A binder for this site on a Streptomyces CDI immunity protein domain-containing protein faces a mixed chemical problem. An exposed strand offers backbone hydrogen bonds, while the surrounding helices and loops present leucines, methionines and aromatic rings alongside charged arginines. A 64-residue minibinder has to cover nonpolar surface without leaving buried polar groups unpaired.

Target sequence: MKIADHFQELWSPSLGASRGSVRDSLAGSSYDDEREIVQYLLSGHDLFNIMGSSDDVLGSGRTIMGGDSVYSDGEWVWRGDLCFYVRTYHVTLPPEFLERIRAFDYVMPTEDLPSLMEIARKLRTQL

Starting binder: RSRREELEEARRRFEEYLYNVRGIPPEDYRREEIEDEDGDDFFVYTYPNKNGRKYFAIFWPFLR

Modelled complex:
């Protein structure tokens, strides 16, 4: 599995090397297709929901409901608050992930439950 | 309060979230309760999106 928002503030070091701080991956403007990207992120399979929340790591004082959930499209995983960072701060996504989202025309691919459960169990052991 | 009662309370709250926030009413999903290898119960929800594809949500009521 690949982590789309692999920033040091958001993911445990046990899951590998980060992309550094989220503060260093803020674009000057939104993607032209931001709305469609966000719809893709929100439509992911929710593999790790604990009905929690997260705080904005960039200090706005906002709390994101479901921000600590983990979503997946079968290959990539991301936190529930990634869409907030994309919309609010223009956080950049890995080019390979963007290519995938656009190649699927922003439609979440079909996955089978056994494959998703394997990802979910891996996340459970490392979070 | 029993562990079972806490589990059922958590399930009801999650299903309210599915309905009120995600717009997924009870007639649109299937739920399975599963005991994982560490003994923690969790729920797997299966529901269609608006394009008819299956989506999954896994709720872990007691994870810390």
């Amino acid at each position: 599995m690949k982590i789309a928002d692999h920033f040091q503030e958001l993911w445990s070091p046990s899951l590998g090397a980060s992309r550094g701080s989220v503060r260093d991956s803020l674009a000057g403007s939104s993607y032209d297709d931001e709305r469609e990207i966000v719809q893709y992120l929100l439509s992911g399979h929710d593999l790790f929901n604990i009905m929690g929340s997260s705080d904005d790591v960039l200090g706005s004082g906002r709390t994101i409901m479901g921000g600590d959930s983990v979503y997946s499209d079968g290959e990539w995983v991301w936190r529930g608050d990634l869409c907030f960072y994309v919309r609010t701060y223009h956080v950049t996504l890995p080019p390979e992930f963007l290519e995938r989202i656009r190649a699927f025309d922003y439609v979440m691919p079909t996955e089978d439950l056994p494959s998703l459960m394997e990802i979910a169990r891996k996340l459970r052991t490392q979070l | 309060r029993s562990r079972r009662e806490e589990l059922e309370e958590a399930r009801r709250r999650f299903e309210e979230y599915l309905y009120n926030v995600r717009g997924i009413p009870p007639e649109d999903y299937r739920r399975e309760e599963i005991e994982d290898e560490d003994g923690d119960d969790f729920f797997v929800y299966t529901y269609p999106n608006k394009n008819g594809r299956k989506y999954f949500a896994i709720f872990w009521p007691f994870l810390r």

All structures and effects on binding described here are computed predictions, not measurements. Every mutation is made in the binder. The starting design is the first baseline, and a variant's mutations are carried forward only if it is predicted to bind better than the current baseline.

## Variant 1

The predicted verdict on valine 44 to alanine, lysine 54 to arginine and phenylalanine 59 to valine is reduced binding. In the baseline, binder Val44 rests against target Leu113, Phe59 covers target Ile50 and Met51, and Lys54 grazes target His45. The variant cannot be placed reliably. Shrinking two hydrophobic side chains may leave gaps, but the individual effects are inseparable.

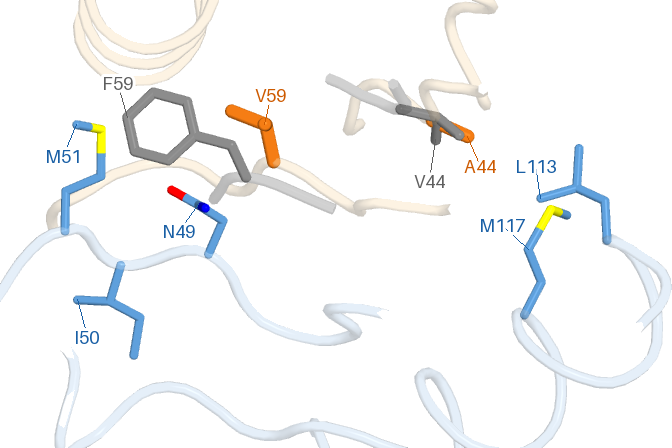
Phenylalanine 59 to valine and valine 44 to alanine near target Ile50, Met51 and Leu113, with old side chains gray, new ones orange and target residues blue. Here and below, any dashes link polar atoms that lie close in one sampled model; the discussion ignores those that don't recur across predictions.

## Variant 2

As a result of arginine 53 to asparagine, alanine 57 to lysine and tryptophan 60 to histidine, much predicted affinity is lost. Binder Arg53 originally contacts target Val107 and hydrogen-bonds to Thr110, while Ala57 just reaches target Asp46. Binder Trp60 lies against target Phe48 and Arg124 and hydrogen-bonds to the backbone of Leu47 and Asn49. No dependable complex emerges, and no single mutation can be blamed.

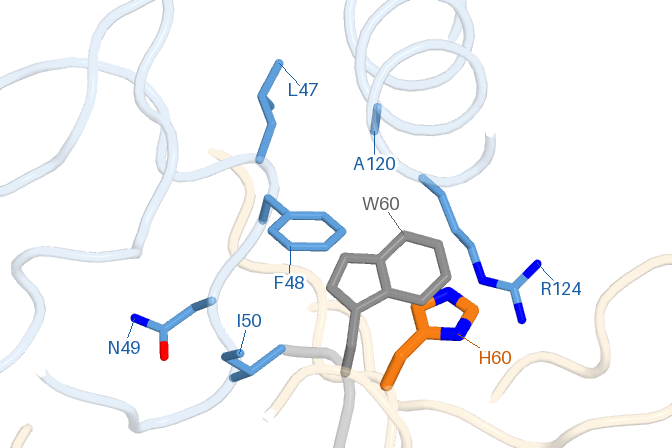
Tryptophan 60 to histidine, overlaid on the earlier design's pose, near target Leu47, Phe48 and Arg124.

## Variant 3

Predicted binding after phenylalanine 56 to leucine is worse than that of the baseline. Binder Phe56, on the second strand, pairs its backbone with target His45 and Asp46 and sets its ring against Leu113 and Leu116. The variant's position is uncertain. Leucine keeps the nonpolar character, so the ring's size or shape probably matters.

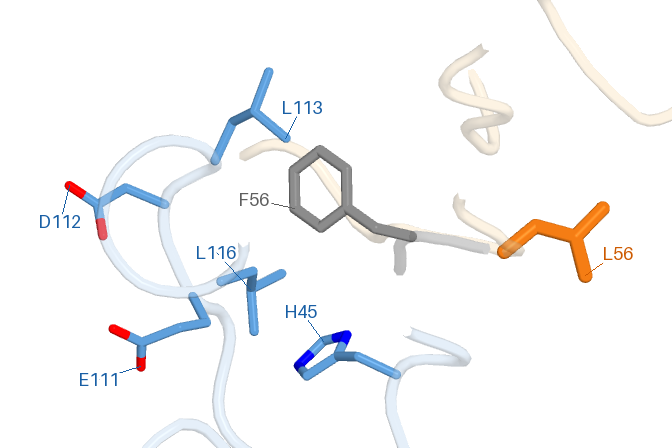
Phenylalanine 56 to leucine near target His45, Leu113 and Leu116.

## Variant 4

The computed verdict on phenylalanine 56 to serine is greatly reduced binding. Again no arrangement is well defined. Serine is small and polar, and presumably leaves target Leu113 and Leu116 uncovered, which would explain a larger penalty than with leucine.

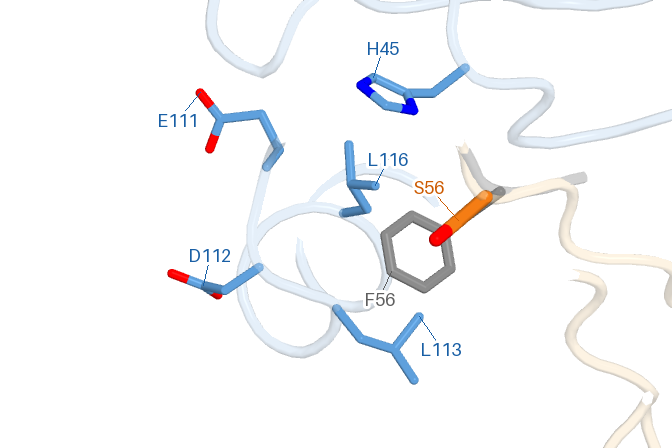
Phenylalanine 56 to serine near target His45, Leu113 and Leu116.

## Variant 5

As a result of tryptophan 60 to leucine, predicted affinity falls steeply. The complex is unresolved. Leucine has neither the broad indole face that meets target Phe48 and Arg124 nor a side-chain donor for the Leu47 backbone. Hydrophobicity alone appears insufficient here.

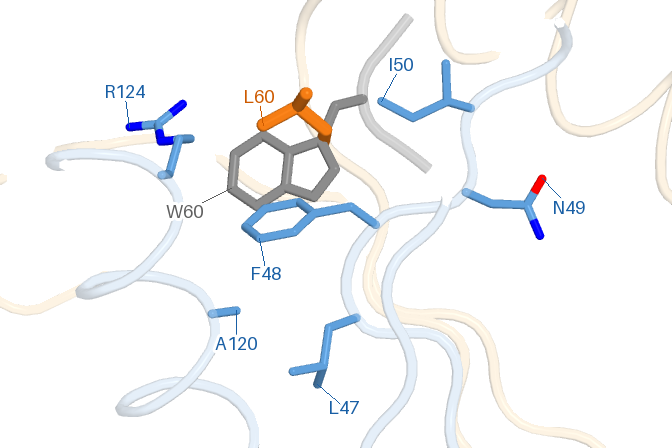
Tryptophan 60 to leucine near target Leu47, Phe48 and Arg124.

## Variant 6

Modelled binding after tyrosine 55 to aspartate is worse than that of the baseline. Binder Tyr55, on the second strand, lies across target Ser43, His45 and Met108, and the variant has no trustworthy placement. A short, negatively charged side chain may be costly to bury beside the target's backbone carbonyls.

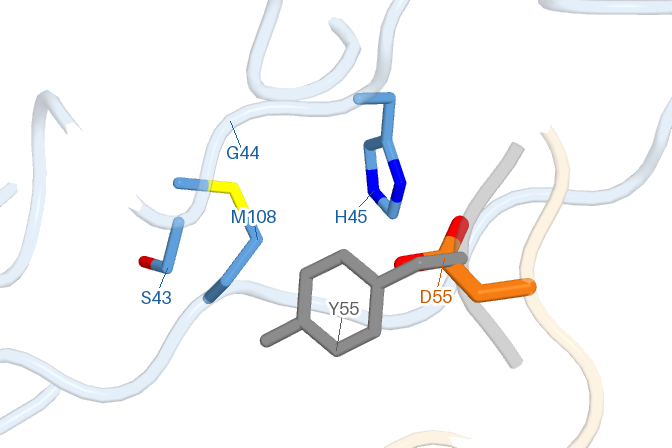
Tyrosine 55 to aspartate near target Ser43, Gly44, His45 and Met108.

## Variant 7

The predicted verdict on arginine 22 to glutamate, phenylalanine 42 to asparagine and leucine 63 to tyrosine is much weaker binding. Originally, binder Arg22 skims target Leu42 and Tyr71, Phe42 meets target Met117, and Leu63 touches target Phe48 and Arg124. The variant's orientation is undetermined, so the charge reversal, the lost nonpolar ring and the added bulk all remain possible causes.

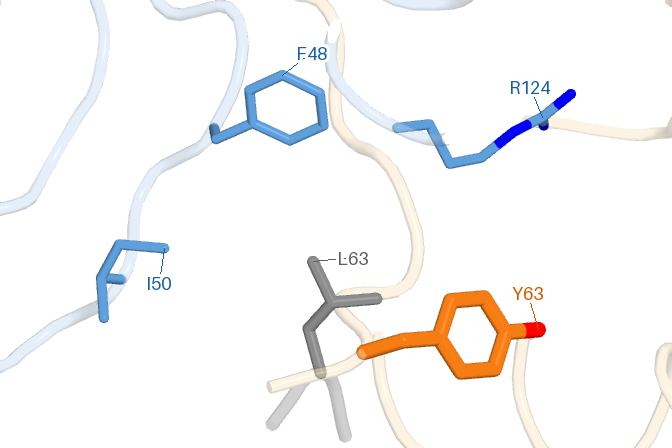
Leucine 63 to tyrosine near target Phe48, Ile50 and Arg124.

## Variant 8

As a result of aspartate 40 to histidine, arginine 53 to alanine and phenylalanine 56 to valine, predicted affinity is lost. Binder His40 replaces a salt bridge to target Arg124 with a hydrogen bond and close contact. Binder Ala53 touches target Thr110 but gives up the hydrogen bond to it and the Val107 contact. Binder Val56 retains the backbone pairing and reaches target Glu111, Leu113 and Leu116. The complex can therefore form without a ring at 56, although the penalty cannot be apportioned.

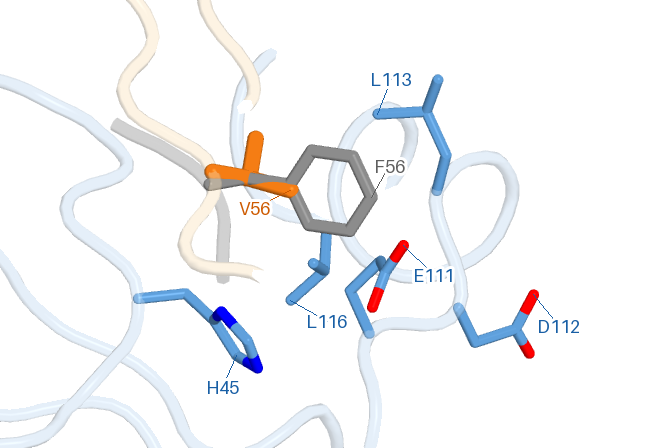
Phenylalanine 56 to valine near target Glu111, Leu113 and Leu116.

## Variant 9

Predicted binding after alanine 57 to isoleucine, isoleucine 58 to histidine and leucine 63 to tryptophan is far worse than that of the baseline. Binder Ile58 normally pairs its backbone with target Asp46 and Asn49 and nestles against Leu47 and Met117. No credible complex is obtained. A polar ring may suit that nonpolar spot poorly, but crowding at 57 or 63 could also contribute.

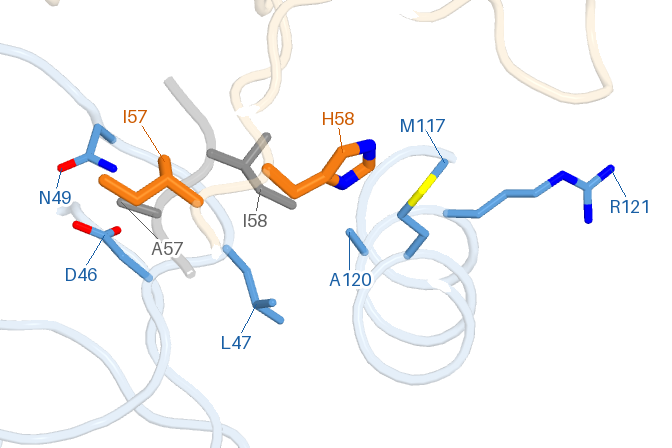
Isoleucine 58 to histidine and alanine 57 to isoleucine near target Asp46, Leu47 and Met117.

## Variant 10

The modelled verdict on phenylalanine 59 to leucine is reduced binding. Binder Leu59 contacts target Asn49 instead of Ile50 and Met51, and binder Phe14 also loses Met51. Elsewhere, binder Arg13 and Tyr55 gain hydrogen bonds to the target backbone, while Tyr55 leaves target Met108 and Leu63 leaves target Arg124. Poorer coverage of target Ile50 and Met51 plausibly outweighs the gains.

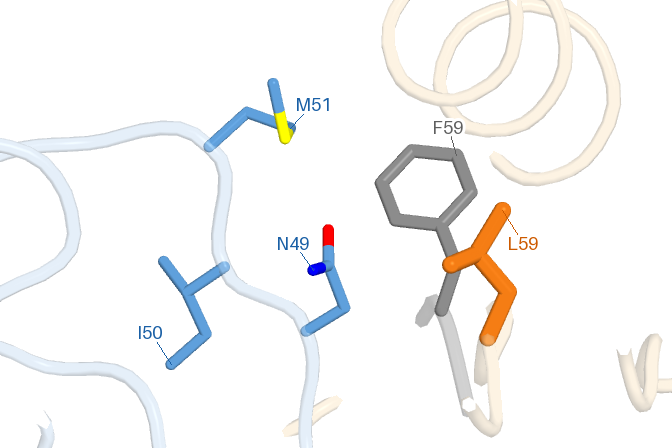
Phenylalanine 59 to leucine near target Asn49, Ile50 and Met51.

## Variant 11

As a result of arginine 22 to tyrosine, predicted affinity is gained, and this variant becomes the baseline. On the binder's helix, Tyr22 only brushes target Asn49 and Tyr71, much as arginine brushed Leu42 and Tyr71. Binder Val21 gains contact with target Met65. Binder Tyr55 trades target Met108 for contact and a hydrogen bond with Gly44, and Leu63 leaves target Arg124. A neutral ring may let the helix settle better, but the mutated residue's own contacts do not explain the gain.

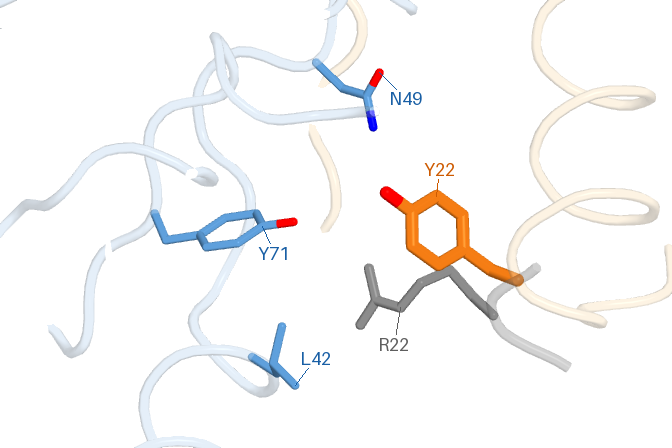
Arginine 22 to tyrosine near target Leu42, Asn49 and Tyr71.

## Variant 12

Computed binding after arginine 53 to valine is worse than that of the baseline. Binder Arg53 leans on target Val107, whereas valine makes only glancing contact with Met108, Pro109 and Thr110. Binder Val21 also loses target Met65, and Tyr55 loses target His45 and its hydrogen bond to Gly44. Arginine's reach probably helps hold this end of the strand.

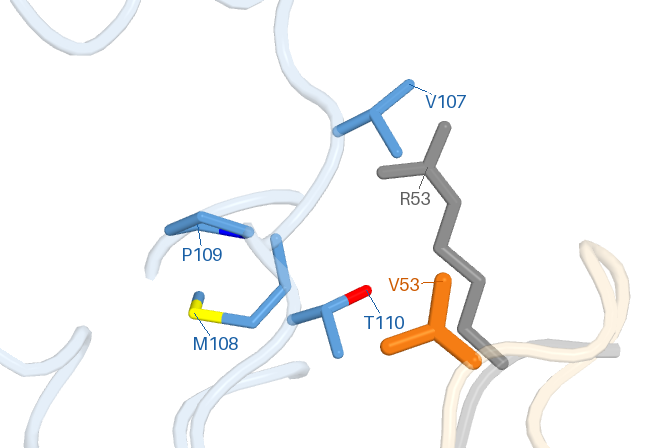
Arginine 53 to valine near target Val107, Met108, Pro109 and Thr110.

## Variant 13

The predicted verdict on asparagine 51 to glutamine is reduced binding. In a binder loop, Asn51 hardly reaches target Val107. The longer glutamine meets target Ser43 and hydrogen-bonds to the backbone of Tyr106 and Met108, while binder Val21 loses target Met65. The contacts do not clearly explain the decline, but added hydrogen bonds evidently guarantee no improvement.

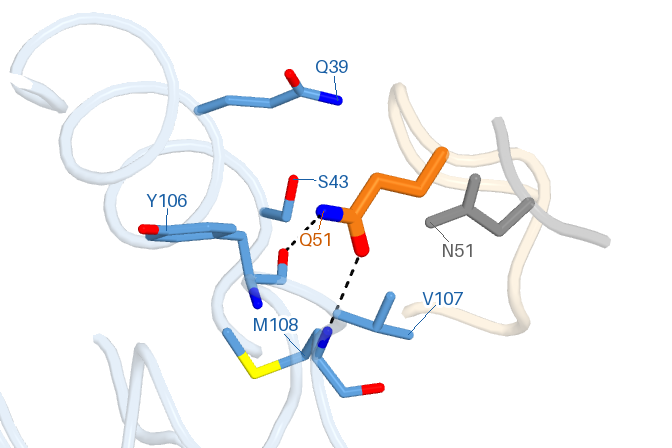
Asparagine 51 to glutamine near target Ser43, Tyr106, Val107 and Met108.

## Variant 14

As a result of phenylalanine 14 to leucine, much predicted affinity is lost. Binder Phe14 projects from the helix onto target Asn49 and Met51, and the variant has no settled position. Methionine interacts well with aromatic faces, which may explain why leucine substitutes poorly at both 14 and 59.

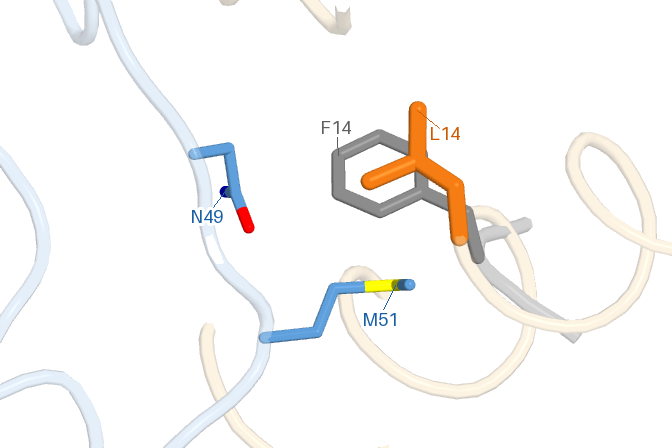
Phenylalanine 14 to leucine near target Asn49 and Met51.

## Variant 15

Predicted binding after glutamate 33 to proline, tyrosine 55 to glutamine and leucine 63 to proline is far better than that of the baseline, and all three mutations are carried forward. Binder Gln55 keeps tyrosine's hydrogen bond to the target Gly44 backbone, adds one to the Leu42 backbone, and exchanges contact with His45 for Ser43. Unlike aspartate, its neutral amide can donate to carbonyls. Binder Pro63 keeps target Ile50 but drops Phe48, and position 33 has no persistent target contact before or after.

On the binder's helix, Arg13 gains contact with target Met51, Tyr17 hydrogen-bonds to the target Gly66 backbone, and Tyr22 to target Asp46. Binder Asp40 loses contact with target Arg124. The prolines may stiffen their loops, but the gain can only be assigned to the combination.

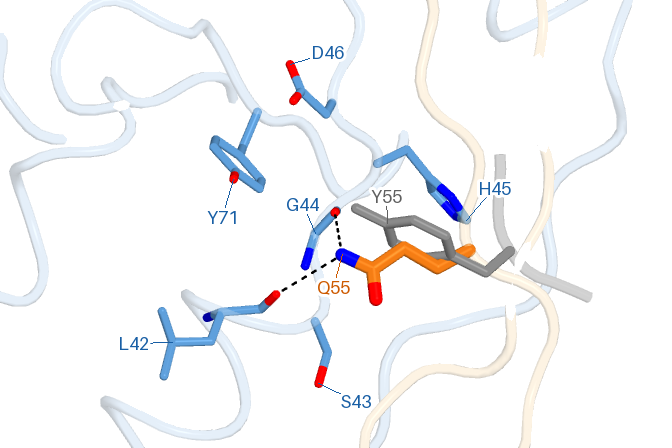
Tyrosine 55 to glutamine near target Leu42, Ser43, Gly44 and His45.

## Variant 16

The predicted verdict on isoleucine 34 to threonine is essentially unchanged binding, so isoleucine stays. In a binder loop, Ile34 touches target Leu113, whereas threonine makes no lasting contact. The interaction seems dispensable, perhaps because binder Val44 and Phe56 also cover that leucine.

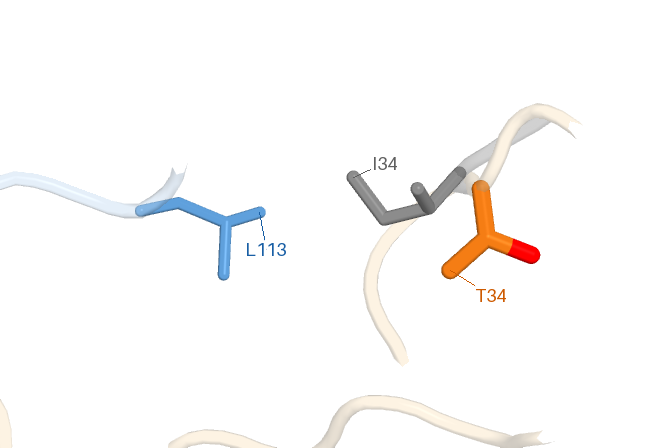
Isoleucine 34 to threonine near target Leu113.

## Variant 17

As a result of isoleucine 58 to methionine, predicted affinity drops sharply. Binder Met58 preserves the backbone pairing and the contacts with target Leu47 and Met117, and adds Leu116. The binder's acidic loop shifts: Asp36 switches its salt bridge from target Arg121 to Arg124, Glu37 takes up Arg121, and Asp40 touches Arg124. Binder Ile34 loses target Leu113, and Gln55 loses its hydrogen bond to target Leu42. These changes do not readily explain so large a penalty. Compact, β-branched isoleucine may fit the space and support the strand better.

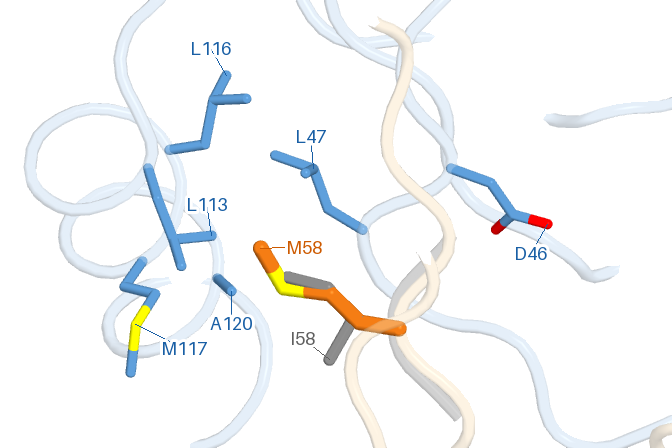
Isoleucine 58 to methionine near target Leu47, Leu116 and Met117.

## Variant 18

Predicted binding after aspartate 36 to glutamate is on par with that of the baseline, so aspartate stays. Binder Asp36 forms a salt bridge with target Arg121, while glutamate finds no steady partner, and binder Ile34 loses target Leu113. These loop contacts apparently contribute little, as is common for salt bridges exposed to water.

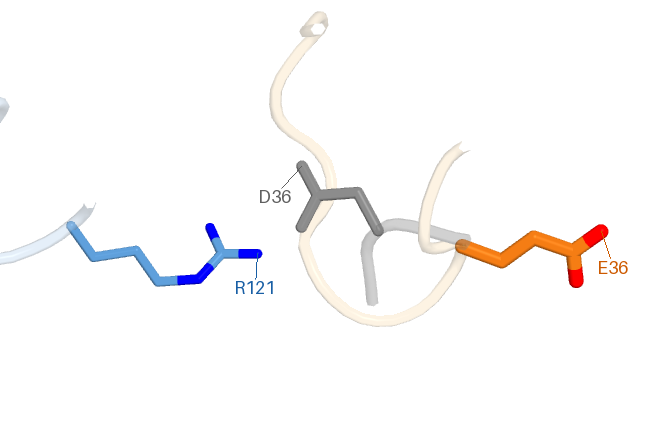
Aspartate 36 to glutamate near target Arg121.

## Final design and target preferences

The best design is variant 15, which combines arginine 22 to tyrosine, glutamate 33 to proline, tyrosine 55 to glutamine and leucine 63 to proline. It is predicted to bind far better than the starting design, with a confidently modelled interface.

Final binder: RSRREELEEARRRFEEYLYNVYGIPPEDYRREPIEDEDGDDFFVYTYPNKNGRKQFAIFWPFPR

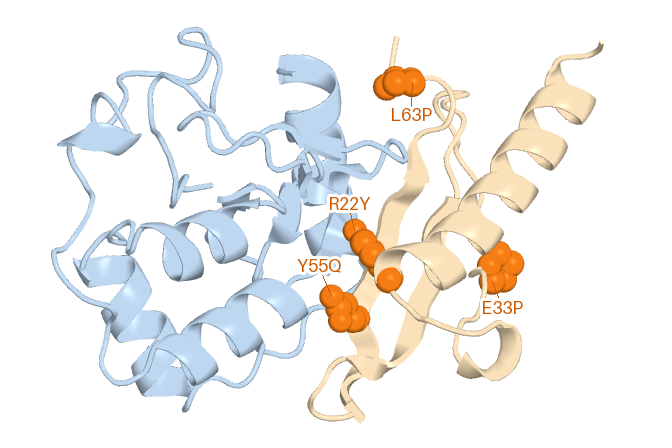
The final complex, with the target pale blue, the binder pale orange and side chains that differ from the start as orange spheres.

The predictions favor a binder strand that pairs with the target backbone from His45 to Asn49 and carries closely fitted nonpolar side chains. On that strand, they favor Phe56 against target Leu113 and Leu116, branched Ile58 against target Leu47 and Met117, and Trp60 against target Phe48, Ala120 and Arg124. Binder Phe14 and Phe59 supply aromatic cover for target Met51.

Around this core, the predictions favor the long side chain of binder Arg53 beside target Val107, and binder Tyr22, which in the final design hydrogen-bonds to target Asp46, Asn49 and Tyr71. A neutral donor at binder position 55 appears to suit the target's Leu42 and Gly44 backbone, although Gln55 is supported only together with Pro33 and Pro63. Binder positions 34 and 36 tolerate the substitutions tried.

The changes to avoid, according to these predictions, are smaller replacements for the core aromatics, methionine at 58, aspartate at 55, valine at 53 and glutamine at 51. They favor close fit along the paired strand over extra contacts at its margins.